The target is a methyl-accepting chemotaxis protein from Betaproteobacteria.

Target sequence: MRLQLMKLRVNHQSVQFEGGEVFKQTVDAMRQIEKKISVIDEIAYRTDLLALNAAIEAARAGIHGHSFAVVAAEVRKLAGNSKLAAQEISQVARDSVLLAERAGDLLEQMVPSICRTASLVQEISAVSREQTCGLDQINSAISQLVQATQINANASEQLSATSEEMNEQASQLQEMIQFFRISR

Starting minibinder sequence: MKFNFDDPEQAITDYLEWFMRLIKDPEFIAEFSALSEEEQGQVIEQLIKLGRLAFGLQIAGILKKLDDEDNN

Here is the predicted structure of the unmutated complex.
């Protein structure tokens, strides 16, 4: 009889404890992701309302109103697409929480049965593999969201460079308009 | 056109407010009207490009702020 049966029982309890904490950490991570997505959804909503107002003002801008309305419409389209994407990610986060909670509950049901036969241990292992698959899906979703936020890792330099580019483009627009006509 | 994007967290808001002032400015409208259709299209495309950049900048700025708060 192998001493590994004793170590396996201790390792099983350790895996069970770590599995439960991983599910809790996964739930907490998904709730934090949903918080950040909620901020993006709010920005998209506010942008949509401001761009709607800009479209209304463009419609009142005389004979060029339709052309200016195109600018506002493009901003509205971007905000709408961003809102839809935020809503999809938020739904994935909520579904991942439910999956993680269900997986955690299944693992906890196995603990009182640890003294059962080898067939019960095999049943626990099968559930743990299914829950590991679900955790891999959750980790993939987290990695996708982390990758999306990694653009901000260079945020100071990129925000500064983008601001400089935007100011330069604004200056070029001013020069383009001034080049084509006399001021006053 | 006196705007800058010094505050990333307000970039799209500042852009849209500036845009609404711009299209109400009689001097800008007069200058835009004097442009050819091709030149007018170029101005519209630049305005669209600025709007897209401003939206992206605001999202990036706010996500950076949230990361900074989480690290405190």
């Amino acid at each position: 009889m192998r001493l590994q049966l004793m170590k396996l029982r201790v390792n099983h309890q350790s895996v069970q404890f770590e599995g439960g904490e991983v599910f809790k950490q996964t739930v907490d991570a998904m709730r934090q992701i949903e918080k950040k997505i909620s901020v993006i959804d709010e920005i998209a909503y506010r942008t949509d309302l401001l761009a709607l107002n800009a479209a209304i003002e463009a419609a009142r801008a005389g004979i060029h109103g339709h052309s200016f309305a195109v600018v506002a419409a493009e901003v509205r389209k971007l905000a709408g697409n961003s809102k839809l994407a935020a809503q999809e990610i938020s739904q994935v986060a909520r579904d991942s929480v439910l999956l993680a909670e269900r997986a955690g509950d299944l693992l906890e049901q196995m603990v009182p049965s640890i003294c059962r036969t080898a067939s019960l241990v095999q049943e626990i292992s099968a559930v743990s593999r299914e829950q590991t698959c679900g955790l891999d899906q959750i980790n993939s979703a987290i990695s996708q969201l982390v990758q999306a936020t990694q653009i901000n890792a260079n945020a100071s330099e990129q925000l500064s460079a983008t601001s400089e580019e935007m100011n330069e483009q604004a200056s070029q627009l001013q020069e383009m308009i001034q080049f084509f006509r006399i001021s006053r | 056109m006196k705007f800058n994007f010094d505050d990333p967290e307000q970039a799209i808001t500042d852009y849209l407010e500036w845009f609404m002032r711009l299209i109400k400015d009689p001097e800008f409208i007069a200058e835009f009207s004097a442009l050819s259709e091709e030149e007018q299209g170029q101005v519209i495309e630049q305005l669209i490009k600025l709007g897209r950049l401003a939206f992206g900048l605001q999202i990036a700025g706010i996500l950076k702020k949230l990361d900074d708060e989480d690290n405190n």

All structures and effects on binding described here come from computation rather than experiment.

## Round 1: Met20Tyr and Glu31Asp

Met20, in binder helix 1, lies against target Asn53, Ala54 and Glu57, while Glu31, in helix 2, contacts target Ile177. The pair of substitutions is expected to reduce affinity sharply, and the starting design remains the parent. The variant cannot be placed reliably on the target. A rigid tyrosine ring may fit poorly where flexible methionine lies along the target helix, although the shorter aspartate could also contribute.

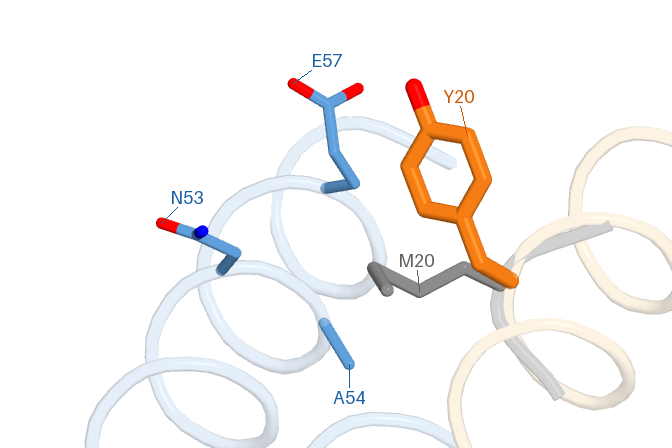
Met20Tyr beside target Asn53, Ala54 and Glu57, with the old side chain in gray, the new one in orange and target residues in blue. Dashes in these pictures mark polar contacts in a single prediction; a bond that most other predictions lack is treated as absent in the text.

## Round 2: Glu27Tyr and Lys64Ser

Glu27, in binder helix 2, has no lasting contact with the target, and Lys64, in helix 3, touches target Ala155. The variant ranks about level with the parent, which is retained. Neither new residue engages the target. Elsewhere, binder Ile62 reaches target Val39 and binder Asp70 forms a salt bridge with target Lys35. Either these changes offset the lost Ala155 contact or none matters much.

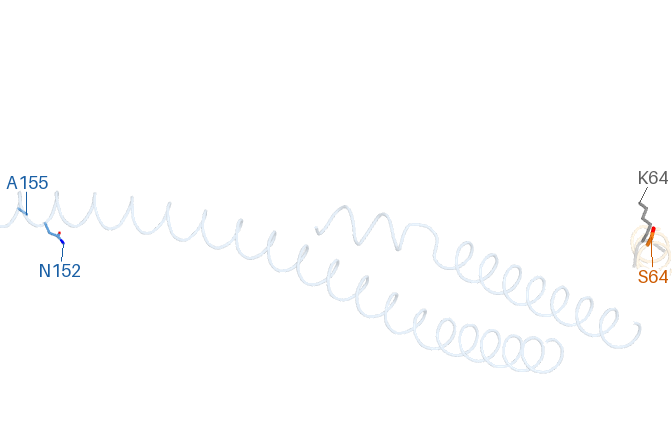
Lys64Ser with target Asn152 and Ala155.

## Round 3: Phe32Gln and Val43Leu

Binder Phe32, in helix 2, rests against target His64 and Phe68, and Val43, in helix 3, meets target Leu173. This variant ranks far lower and is dropped. No dependable binding arrangement emerges. Polar glutamine probably cannot replace a phenyl ring among aromatic neighbors, but its effect is inseparable from that of the larger leucine.

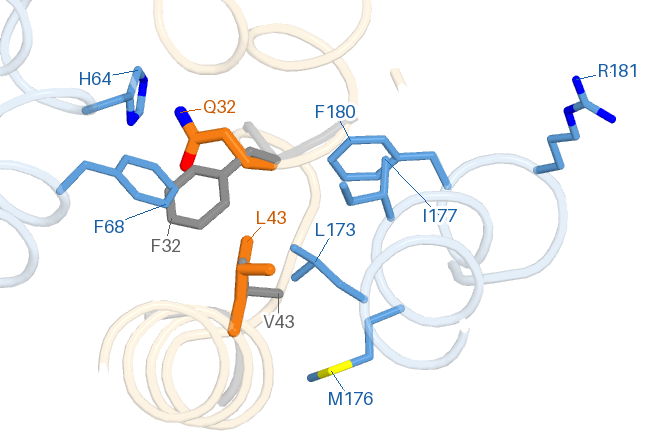
Phe32Gln and Val43Leu with target His64, Phe68, Leu173, Met176, Ile177, Phe180 and Arg181.

## Round 4: Phe19Leu and Gly61Met

Phe19, in binder helix 1, covers target Ala54, Phe68 and Val71, whereas Gly61, in helix 3, only grazes target Leu159. Together the substitutions are expected to reduce affinity greatly, so neither is kept. The modelled complex becomes uncertain. Leucine may underfill the hydrophobic space the ring occupies, or methionine may crowd a spot that previously held no side chain.

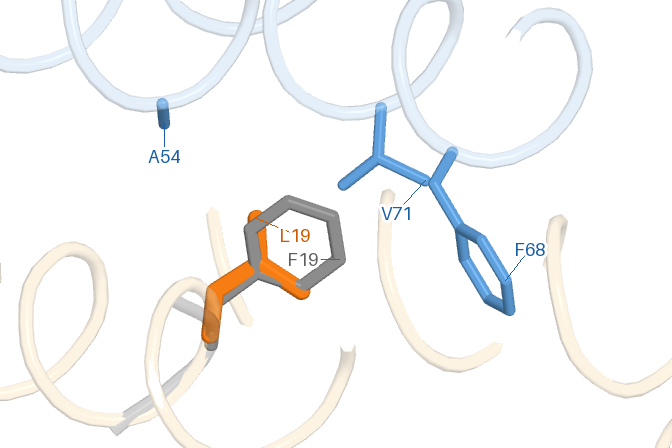
Phe19Leu with target Ala54, Phe68 and Val71.

## Round 5: Thr13Asn

Binder Thr13, in helix 1, sits against target Leu50. With asparagine there, the design ranks lower and the parent stands. Asn13 still touches Leu50, so a lost contact does not explain the decline. Threonine's methyl group may simply suit a leucine neighbor better than a polar amide does.

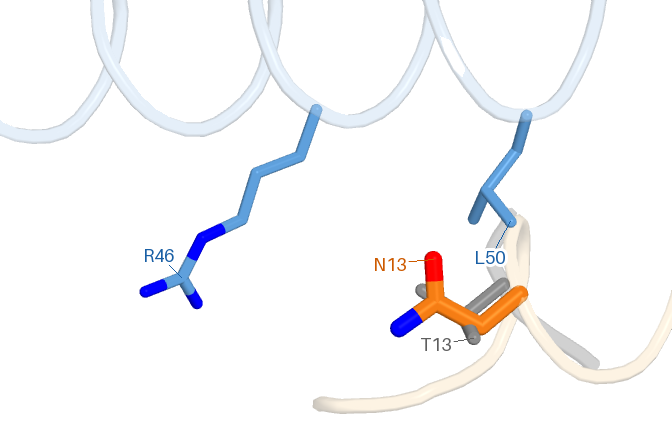
Thr13Asn with target Arg46 and Leu50.

## Round 6: Tyr15Ser and Phe32Lys

Tyr15, in binder helix 1, brushes target Val71 and Val75, and Phe32 contacts target His64 and Phe68. A large reduction in affinity is expected, and both substitutions are discarded. The binder's placement is unresolved. Both replacements tried at position 32 are polar and both accompany a steep decline, consistent with a need for the ring. However, this variant also loses the ring at position 15, which could be responsible.

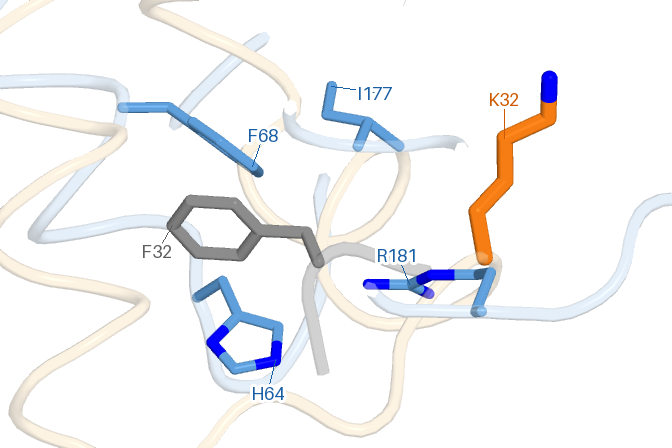
Phe32Lys, overlaid on the parent's pose, with target His64, Phe68, Ile177 and Arg181.

## Round 7: Glu31Lys and Asn72Gln

Binder Glu31 touches target Ile177, while Asn72, at the binder's C-terminus, makes no consistent contact. The variant ranks higher and becomes the parent, carrying both substitutions forward.

Neither Lys31 nor Gln72 holds on to the target. The binder repositions, bringing its Ile62 against target Val39 and its Asp70 into a salt bridge with target Lys35. Those same contacts appear in round 2 without benefit, so they are unlikely to be the whole explanation. The charge reversal may favor the new placement, but neither substitution is tested alone.

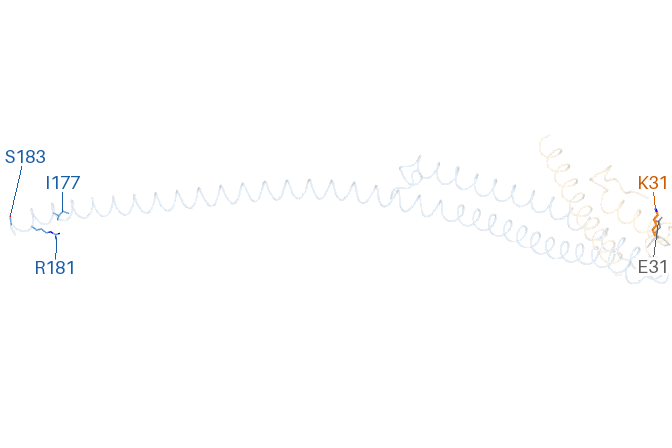
Glu31Lys with target Ile177, Arg181 and Ser183.

## Round 8: Tyr15Lys

Binder Tyr15 makes only glancing contact with target Val71 and Val75. Lysine here is expected to reduce affinity severely and is not adopted. The prediction no longer settles on a bound arrangement. This single substitution shows that a lightly contacting residue can matter a great deal. Tyrosine may support the binder's own fold or shelter the hydrophobic interface, roles that neither lysine nor the serine of round 6 would fill well.

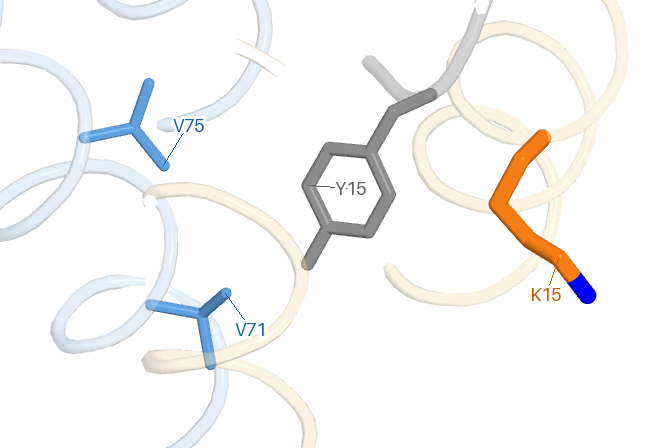
Tyr15Lys, overlaid on the parent's pose, with target Val71 and Val75.

## Round 9: Ile48Phe and Ile59Val

Both residues belong to binder helix 3, where Ile48 meets target Val71 and Glu74, and Ile59 meets target Ile40. The combination ranks much lower, leaving the parent unchanged. No trustworthy complex is obtained. Both side chains stay hydrophobic, which points to shape: phenylalanine may be too bulky at 48, valine too short at 59, or both.

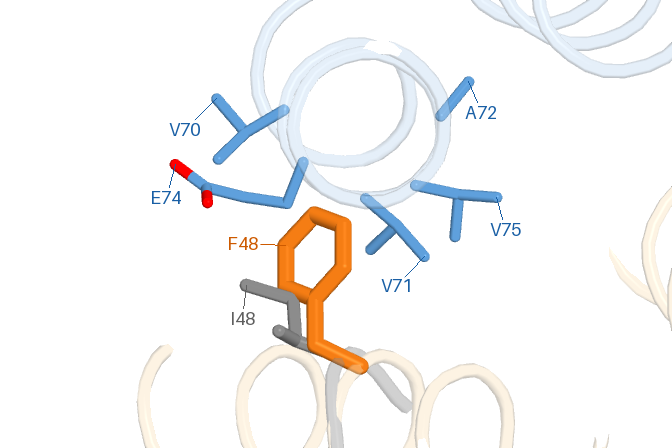
Ile48Phe, overlaid on the parent's pose, with target Val70, Val71, Ala72, Glu74 and Val75.

## Round 10: Phe19Ile and Met20Arg

Binder Phe19 contacts target Ala54, Phe68 and Val71, and its neighbor Met20 contacts target Asn53, Ala54 and Glu57. Changing both is expected to reduce affinity substantially, and the parent is kept. The variant lacks a well-defined position on the target. Arginine could in principle pair with Glu57, but it also brings charge close to the nonpolar Ala54. Isoleucine, like leucine earlier, may fail to fill the ring's space. Either could account for the result.

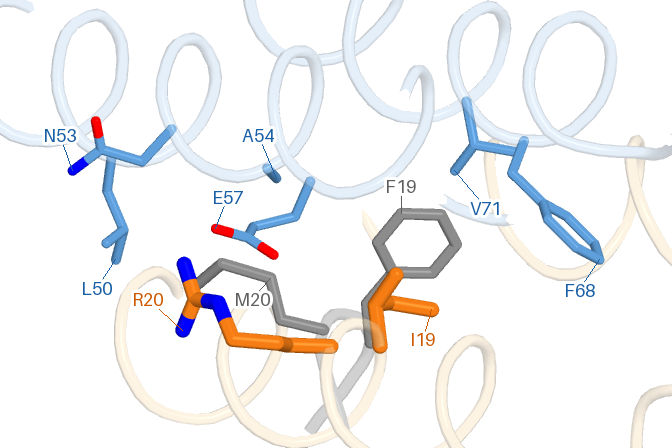
Met20Arg and Phe19Ile, overlaid on the parent's pose, with target Leu50, Asn53, Ala54, Glu57, Phe68 and Val71.

## Round 11: Gly51Leu

Gly51, in binder helix 3, lies just within reach of target Val75. The leucine variant ranks far lower and is set aside. Its binding mode cannot be established. Although leucine and valine are chemically compatible, glycine probably lets the helices approach so closely that a bulky side chain has no room.

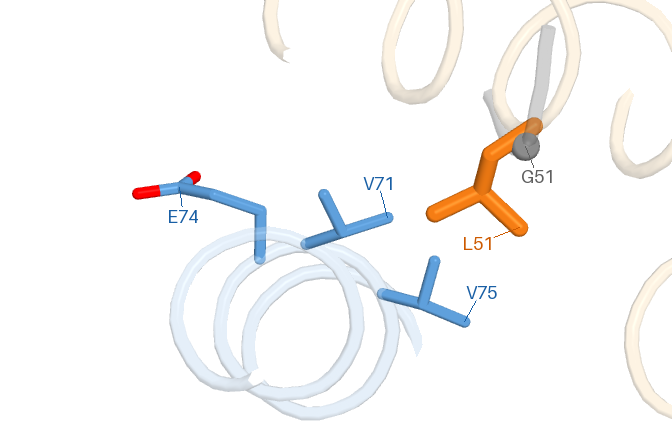
Gly51Leu, overlaid on the parent's pose, with target Val71, Glu74 and Val75.

## Round 12: Ile12Val and Met20Phe

In binder helix 1, Ile12 skims target Thr47 and Val75, and Met20 rests on target Asn53, Ala54 and Glu57. Predicted affinity falls steeply, so neither substitution carries forward. Again, no credible complex forms. Tyrosine, arginine and phenylalanine at position 20 all accompany large losses, suggesting that the site favors a slender, uncharged chain. Each comes with a second substitution, however, and here the smaller Val12 could loosen the binder's core.

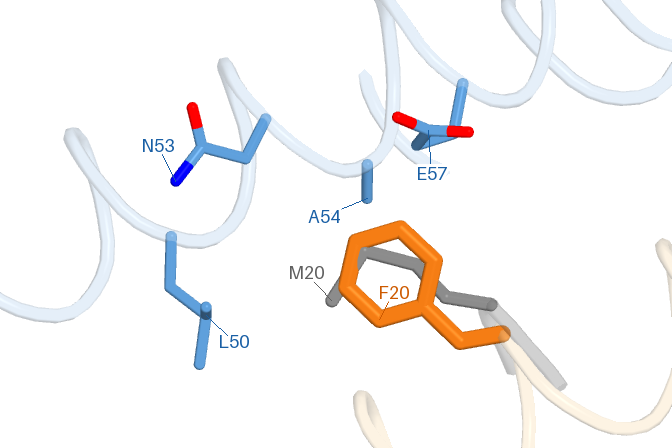
Met20Phe, overlaid on the parent's pose, with target Leu50, Asn53, Ala54 and Glu57.

## Round 13: Phe28Leu

Phe28, in binder helix 2, leans against target Phe68. Leucine is expected to reduce affinity, and phenylalanine stays. Leu28 no longer maintains contact with the target, while binder Leu47 now touches Phe68. That new contact apparently does not make up for the reach and broad surface of the aromatic ring.

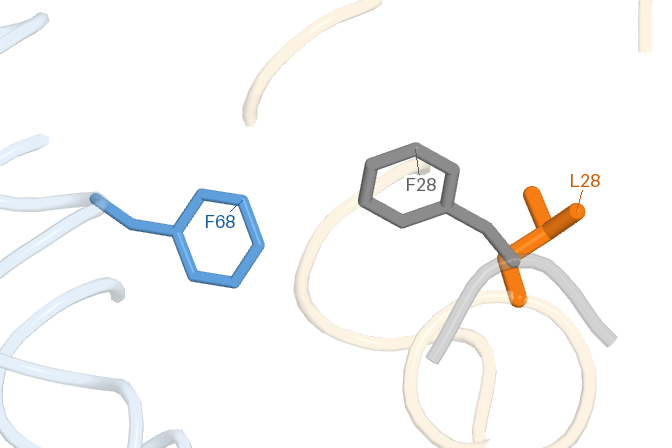
Phe28Leu with target Phe68.

## Round 14: Gln58Ile

Binder Gln58, in helix 3, lies alongside target Ile43. The substitution ranks much lower and is rejected.

Ile58 still contacts Ile43, but the binder moves. Its Phe5, Glu9 and Phe28 pick up target Met166, Ile43 and Ile177, respectively. Meanwhile, its Phe55, Leu63 and Leu66 lose target Ala44, Lys36 and Val39, respectively. Isoleucine branches close to the backbone and may disturb the seating of helix 3, outweighing any benefit of a hydrophobic match.

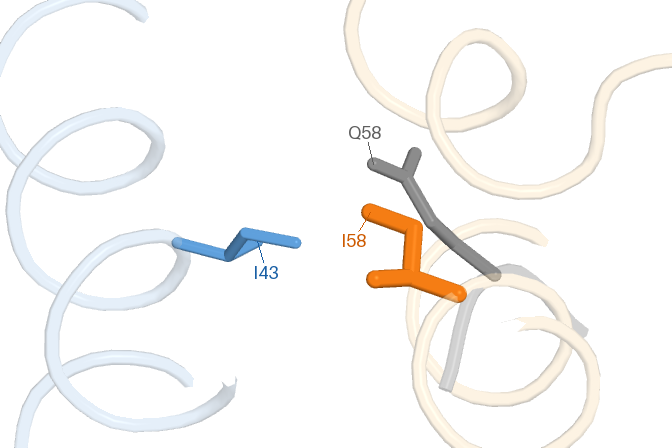
Gln58Ile with target Ile43, with the parent binder overlaid on the new pose.

## Round 15: Leu53Tyr

Leu53, in binder helix 3, touches target Met166 in the starting design but has no persistent contact in the current parent. Tyrosine is expected to enhance affinity and is kept. Tyr53 also stays clear of the target, and binder Ser33 loses its packing against target His64 while retaining the hydrogen bond. The contacts do not explain the gain, which may arise indirectly through the binder's own structure.

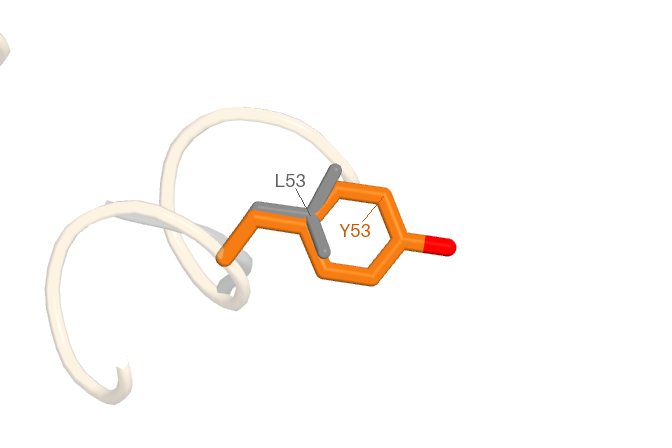
Leu53Tyr, with no target residue near enough to be drawn.

## The final design

The best design is the round 15 variant, carrying Glu31Lys, Leu53Tyr and Asn72Gln. It ranks far higher than the start, and its interface is predicted with confidence.

Final sequence: MKFNFDDPEQAITDYLEWFMRLIKDPEFIAKFSALSEEEQGQVIEQLIKLGRYAFGLQIAGILKKLDDEDNQ

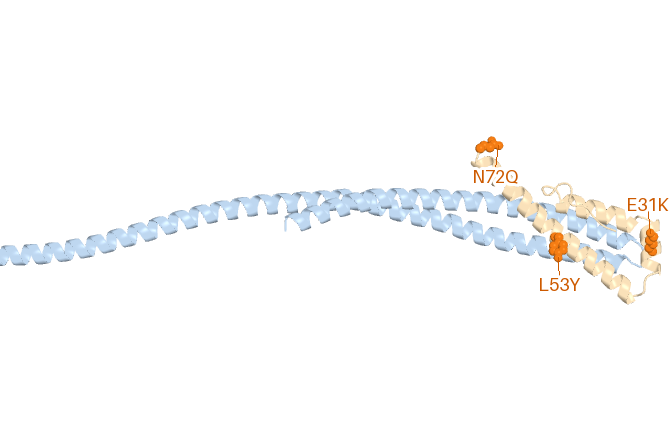
The final complex, with the target in pale blue, the binder in pale orange and side chains that differ from the start as orange spheres.

## What this target wants

The predictions favor a binder that covers the helical surface from target Lys35 to Ser82. The starting contacts with target residues 155 to 180 are absent from the final interface, and none of the retained substitutions steadily touches the target.

At the hydrophobic center, binder Phe19, Ile23, Phe28, Ile29, Phe32 and Ile44 surround target Phe68, while Leu16, Leu47 and Ile48 cover the patch containing target Val71 and Val75. Aromatic rings appear preferred at binder positions 19, 28 and 32, though only 28 is tested alone. Flexible methionine seems to suit position 20, and threonine suits 13 better than asparagine. Farther along, binder Phe55 spans target Thr47 and Leu78, and Ile59 and Ile62 supply aliphatic surface around target Ile43.

Around this core, binder Lys24 and Arg52 pair with target Glu57 and Glu74, binder Asp67 and Asp70 pair with target Lys36 and Lys35, and binder Ser33 hydrogen-bonds to target His64. These polar contacts are modelled but not tested by substitution.

The predictions argue against bulk at binder Gly51, lysine in place of Tyr15 and isoleucine in place of Gln58. They favor preserving the close fit of the interface, even at residues that scarcely touch the target, over simply adding hydrophobic surface.